Q: The target is an RES domain-containing protein from Rhodanobacter, possibly a single domain of it.

Target sequence: MRLWRLSRHASLDGRGGLFAAGRWHSQGRPVLYTATSPSGALVEVLVHLDVEPQEIPDGYRLLGVDVPDDAMNDARGEPMVGRSPNLDGSRALGDAWLRGCDSLLCRVPSAIISHTDNVLINPAHPDMTKVVLSIDEPFTFDGRLLGVVE

Starting minibinder sequence: MSEDEIYRILRRLFKRYPRYRQDEEYIREMTEAFKRFYKYEGVKLENLTEEELRELFFDFLGEVLQMQ

A: All structures and binding changes here are computed predictions, not experimental observations.

Q: What comes of mutating the binder's phenylalanine 34 to alanine?

A: The mutant is superior by the score and becomes the baseline. Neither side chain at this helix 2 position keeps a steady contact with the target, so the contacts leave the gain unexplained.

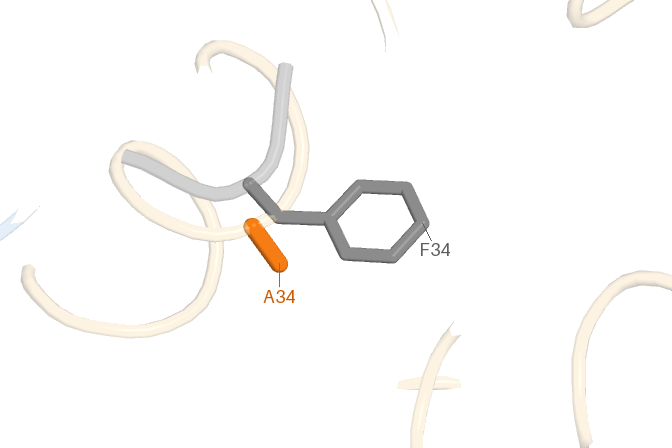
Phenylalanine 34 to alanine, with the old side chain gray and the new one orange; target residues, blue in these close-ups, are too distant to appear. These views use one predicted model apiece and draw its polar contacts as dashes; the description keeps to bonds found in a majority of the models.

Q: What about alanine 33 to leucine with leucine 65 to alanine?

A: This mutant is less likely to bind, by the model, and is dropped. Position 33 in helix 2 still rests on the target's Ala20, while Ala65 in helix 3 touches the target's Leu49 as well as His48. However, the pose shifts. The binder's Arg19 gains a salt bridge to the target's Asp50, but its Gly62 loses a backbone hydrogen bond to the target's Ser7, and its Arg36 stops packing against the target's Phe19. Either size change could have unsettled the fit.

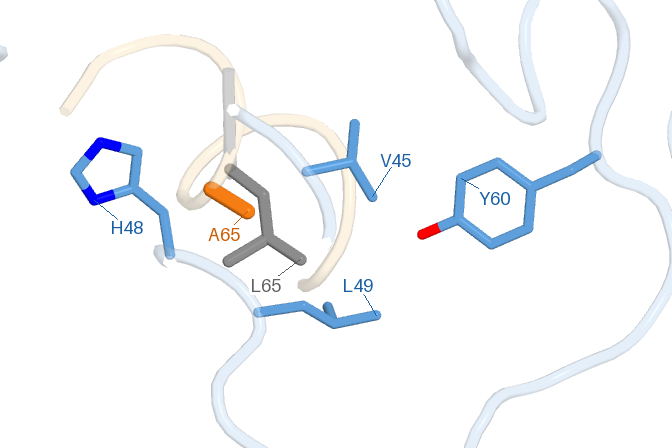
Leucine 65 to alanine, beside target Val45, His48, Leu49 and Tyr60.

Q: And arginine 16 to serine with arginine 19 to leucine?

A: The score is about level, so the baseline stays. Ser16 in helix 1 gives up the salt bridge to the target's Glu55. In the following loop, Leu19 only grazes the target's His48, but removes a positive charge from near the target's Arg23. Lost attraction and relieved repulsion may offset each other.

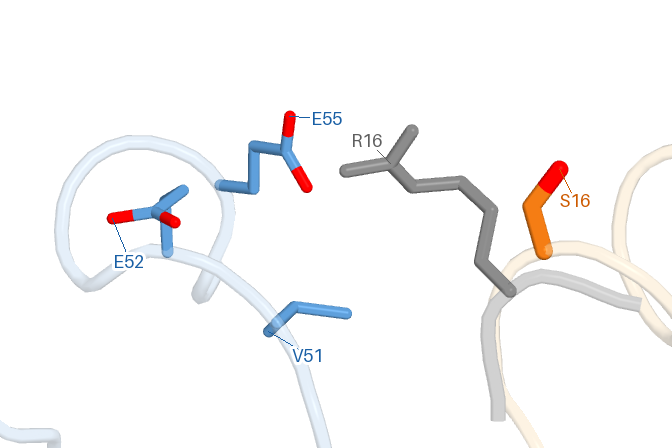
Arginine 16 to serine, with target Val51, Glu52 and Glu55.

Q: How does leucine 65 to threonine fare with glutamine 66 to leucine?

A: It is far inferior by the score and is discarded. In the baseline, Leu65 lies against the target's His48, while Gln66 hydrogen-bonds to the backbone of the target's Trp4 and Leu6 and packs against Arg5, Ala41 and Val45. The mutant cannot be placed reliably on the target. Threonine favors helices less, and leucine's branched shape may fit poorly at 66, but neither mutation can be blamed alone.

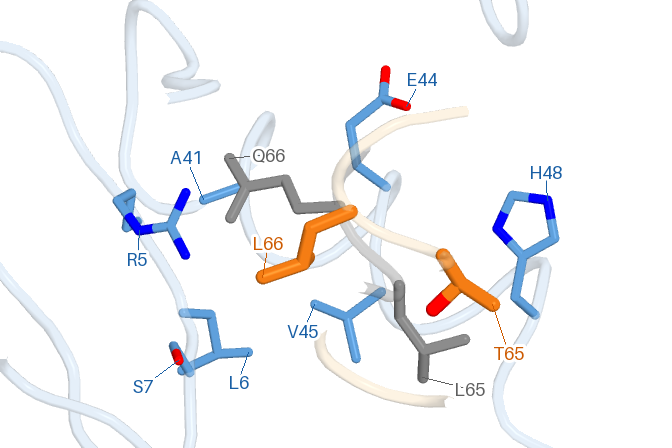
Leucine 65 to threonine and glutamine 66 to leucine, near target Arg5, Leu6, Ser7, Ala41, Glu44, Val45 and His48.

Q: What happens with tyrosine 40 to phenylalanine and methionine 67 to glutamine?

A: The mutant is about as likely to bind, by the model, and is not kept. Phe40 in helix 2 preserves the packing against the target's Arg15 and Phe19. Gln67 in helix 3 stays against the target's Gly16, His25 and Tyr33, and adds hydrogen bonds to the backbone of Gly16 and Ala20. These may merely repay the cost of taking an amide out of water.

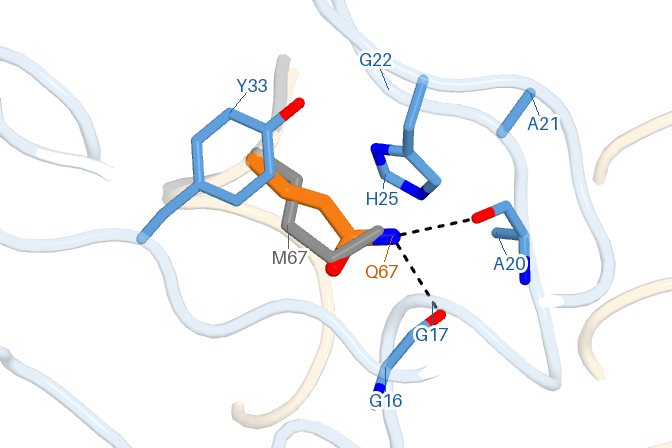
Methionine 67 to glutamine, among target Gly16, Ala20, His25, Tyr33 and their neighbors.

Q: What does proline 18 to leucine do?

A: By the model, this mutant is far more likely to bind, and it becomes the baseline. Pro18, in the loop after helix 1, packs against the target's Asp50, whereas leucine only brushes Asp50 and His48. Its neighbors gain more: the binder's Tyr17 leaves the target's Leu49 and forms a backbone hydrogen bond with Asp50, and the binder's Arg19 hydrogen-bonds to the backbone of the target's Val47 and His48. Removing proline's rigid ring probably lets the loop align with the target's main chain.

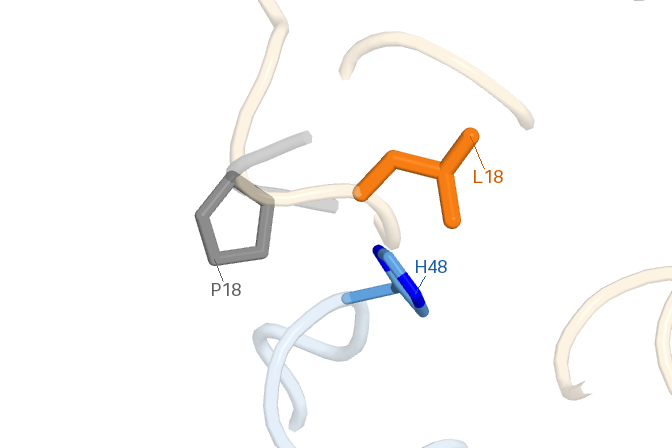
Proline 18 to leucine near target His48, with the old binder laid onto the new pose.

Q: What about phenylalanine 37 to methionine with glycine 62 to serine?

A: The pair is superior by the score, and both mutations join the baseline. Met37 in helix 2 keeps the contact with the target's Phe19. Where Gly62 in helix 3 offers only a backbone hydrogen bond to the target's Ser7, serine nestles against Ser7, Arg8 and Tyr60 and hydrogen-bonds to Arg8's backbone. The binder's Tyr17 and Glu63 also gain hydrogen bonds, to the target's Glu55 and His9 respectively. Serine plausibly fills a small polar gap, though its share of the gain is not isolated.

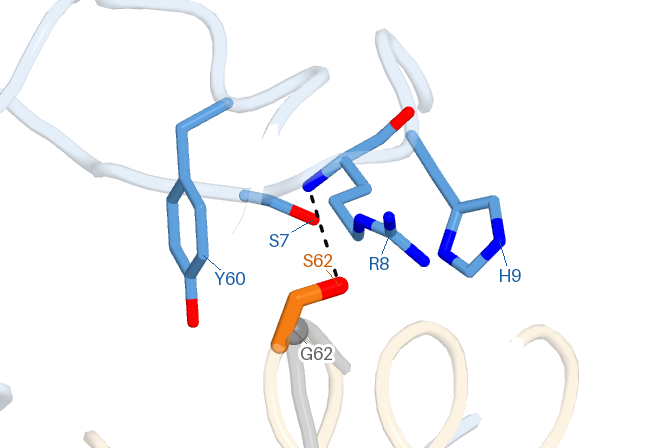
Glycine 62 to serine, beside target Ser7, Arg8, His9 and Tyr60.

Q: And methionine 67 to tryptophan?

A: The mutant is inferior by the score, so methionine stays. Tryptophan keeps the contacts with the target's Gly16, Ala20, Arg23, His25 and Tyr33, and reaches Gly22. Yet the binder's Glu63 loses its hydrogen bond to the target's Gly16 backbone, and its Val64 comes off the target's Ala20. The bulky ring seems to displace neighbors at a site that accepts slender methionine or glutamine.

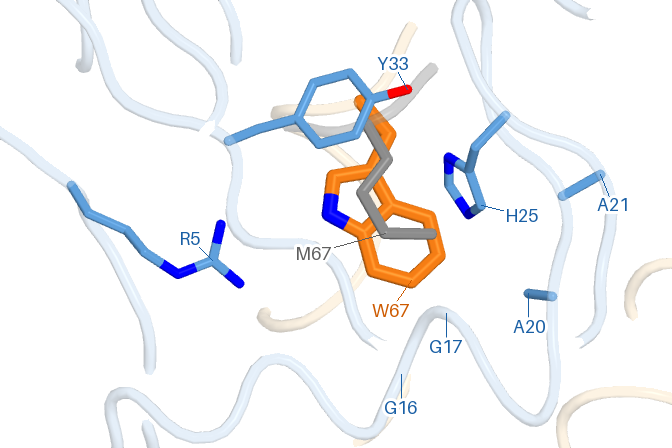
Methionine 67 to tryptophan, with target residues including Gly16, Ala20, His25 and Tyr33.

Q: How about leucine 65 to methionine?

A: By the model, binding is about equally likely, and leucine remains. Methionine retains the packing and backbone hydrogen bond with the target's His48 but loses touch with Leu49. A similarly sized nonpolar side chain appears sufficient.

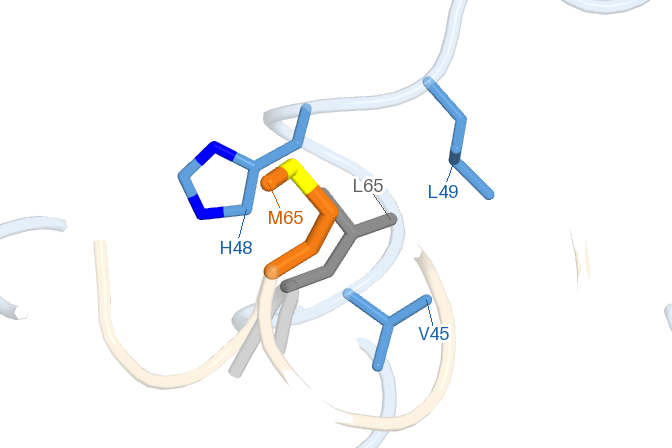
Leucine 65 to methionine, near target Val45, His48 and Leu49.

Q: What follows from arginine 16 to lysine?

A: Little changes in the score, and the baseline holds. Lysine's positive charge preserves the salt bridge to the target's Glu55, although the binder's Tyr20 stops packing against the target's His48.

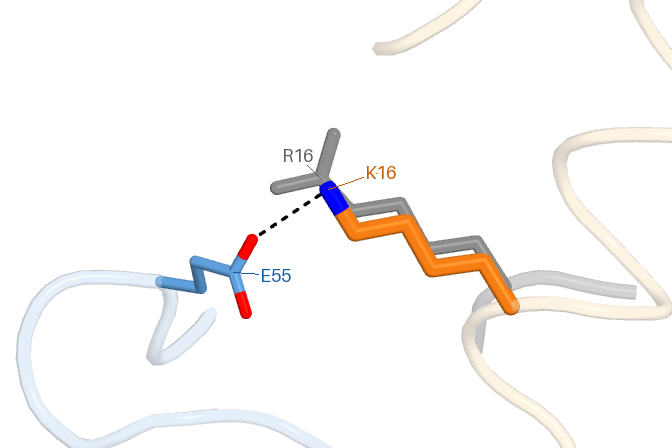
Arginine 16 to lysine, with target Glu55.

Q: What about glutamine 66 to methionine?

A: It ties roughly with the baseline by the score and is not adopted. In this baseline, Gln66 packs only against the target's Arg5. Methionine also reaches the target's Tyr33, Thr34, Ala41, Glu44 and Val45, while the binder's Val64 loses the target's Ala20. Wider contact brings no clear predicted benefit.

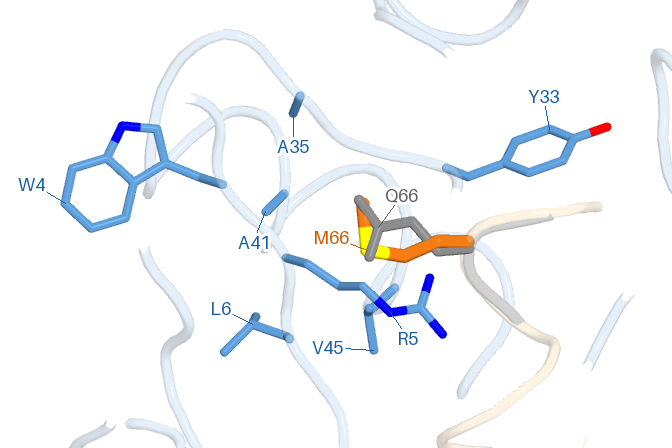
Glutamine 66 to methionine, among target residues including Arg5, Tyr33, Ala41 and Val45.

Q: Suppose tyrosine 40 to phenylalanine accompanies glutamine 66 to methionine?

A: The mutant is no more or less likely to bind, by the model, and is set aside. Phe40 lies against the target's Phe19 just as tyrosine does, and Met66 makes the same exchange of contacts as before.

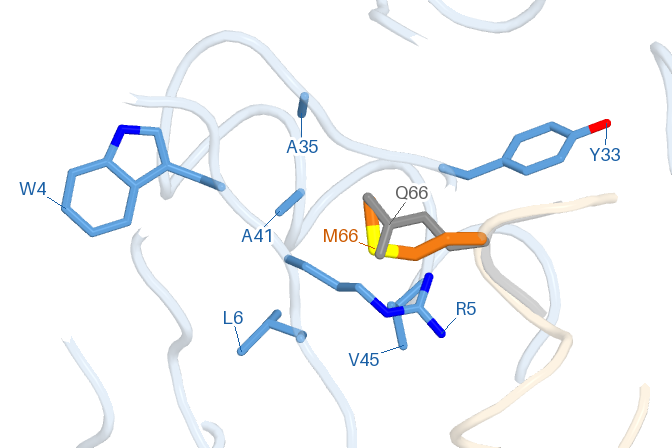
Glutamine 66 to methionine in the double mutant, near target Arg5, Tyr33, Ala41 and Val45.

Q: And serine 2 to threonine?

A: The score hardly moves, so serine stays. Neither residue at the binder's N-terminal end holds a contact with the target.

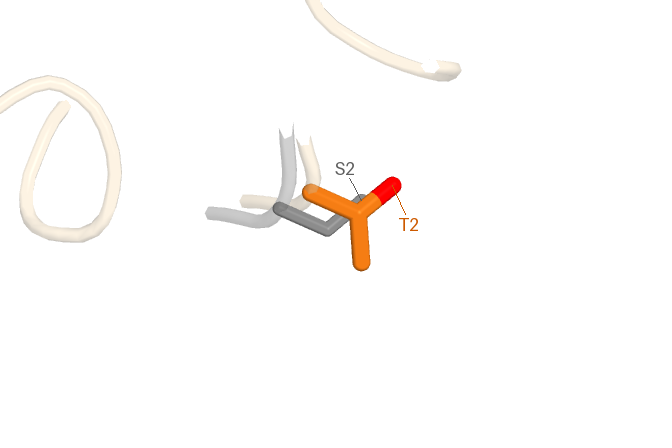
Serine 2 to threonine, with no target residue close enough to draw.

Q: What does tyrosine 40 to phenylalanine do alone?

A: It is comparable by the score, leaving the baseline intact. Both rings pack against the target's Phe19, suggesting that the hydroxyl contributes little.

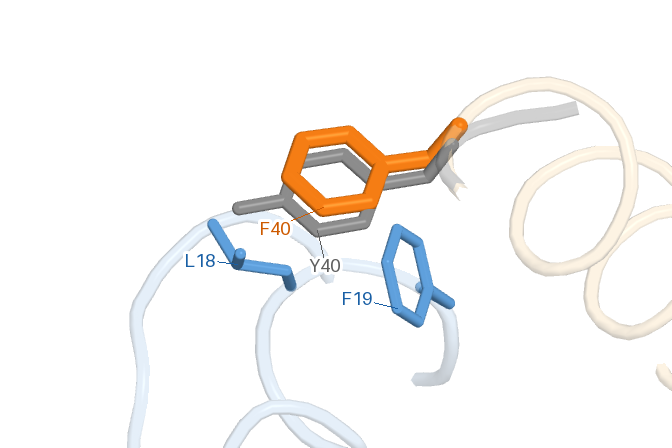
Tyrosine 40 to phenylalanine, beside target Leu18 and Phe19.

Q: What about asparagine 47 to glutamate with glutamine 66 to methionine?

A: The model finds binding about as likely as before, and neither is kept. Position 47, in the loop before helix 3, has no lasting target contact either way. Met66 again spreads its packing while the binder's Val64 leaves the target's Ala20.

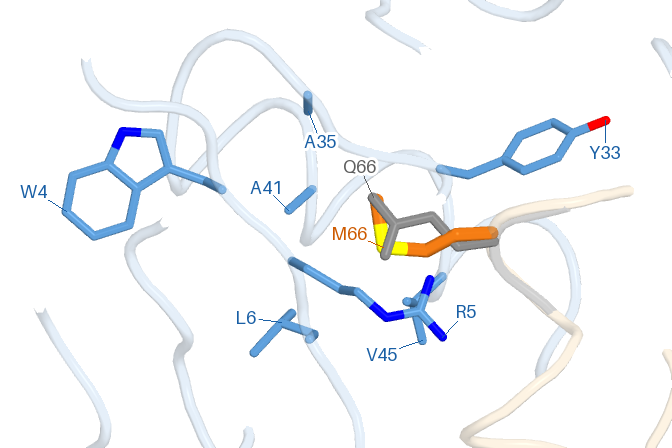
Glutamine 66 to methionine, with nearby target residues including Arg5, Tyr33 and Val45.

Q: And glutamate 46 to leucine?

A: By the score it is essentially unchanged, and glutamate remains. This loop position engages the target with neither a charged nor a nonpolar side chain.

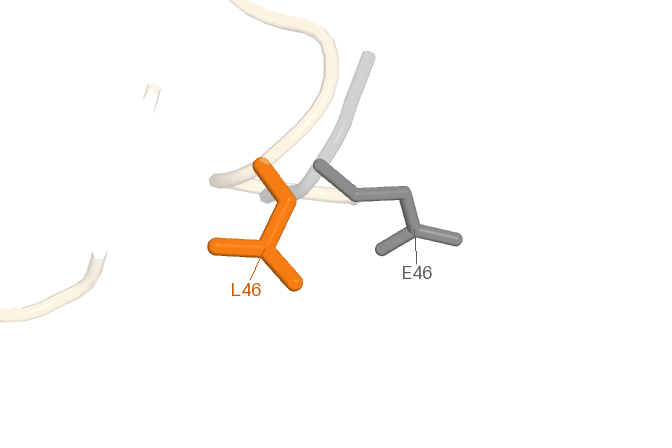
Glutamate 46 to leucine, with no target residue near enough to show.

Q: Which design is best overall?

A: The one combining phenylalanine 34 to alanine, proline 18 to leucine, phenylalanine 37 to methionine and glycine 62 to serine. It is far superior to the start by the score, with a confidently predicted interface.

Final sequence: MSEDEIYRILRRLFKRYLRYRQDEEYIREMTEAAKRMYKYEGVKLENLTEEELRELFFDFLSEVLQMQ

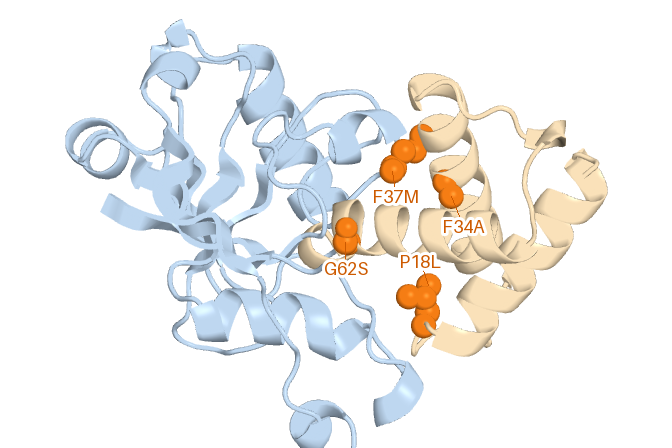
The final complex, with the target pale blue, the binder pale orange and the side chains that differ from the start as orange spheres.

Q: What does this target want from a binder?

A: The predictions favor a loop around binder positions 17 to 21 that hydrogen-bonds to the target's backbone from His48 to Asp50, with leucine rather than proline at 18. Positive side chains at 16 and 21 meet the target's Glu55 and Asp50, though the former seems dispensable. In helix 2, nonpolar or aromatic side chains at 37 and 40 cover the target's Phe19, and Glu41 pairs with its Arg15.

In helix 3, the binder's acidic Glu55 and Asp59 meet the target's Arg8, and Glu63 meets its Arg5. The favored pattern continues with a small polar serine at 62, leucine or methionine at 65, and unbranched glutamine or methionine at 66 and 67. The predictions disfavor tryptophan at 67, leucine at 33 paired with alanine at 65, and especially threonine at 65 paired with leucine at 66.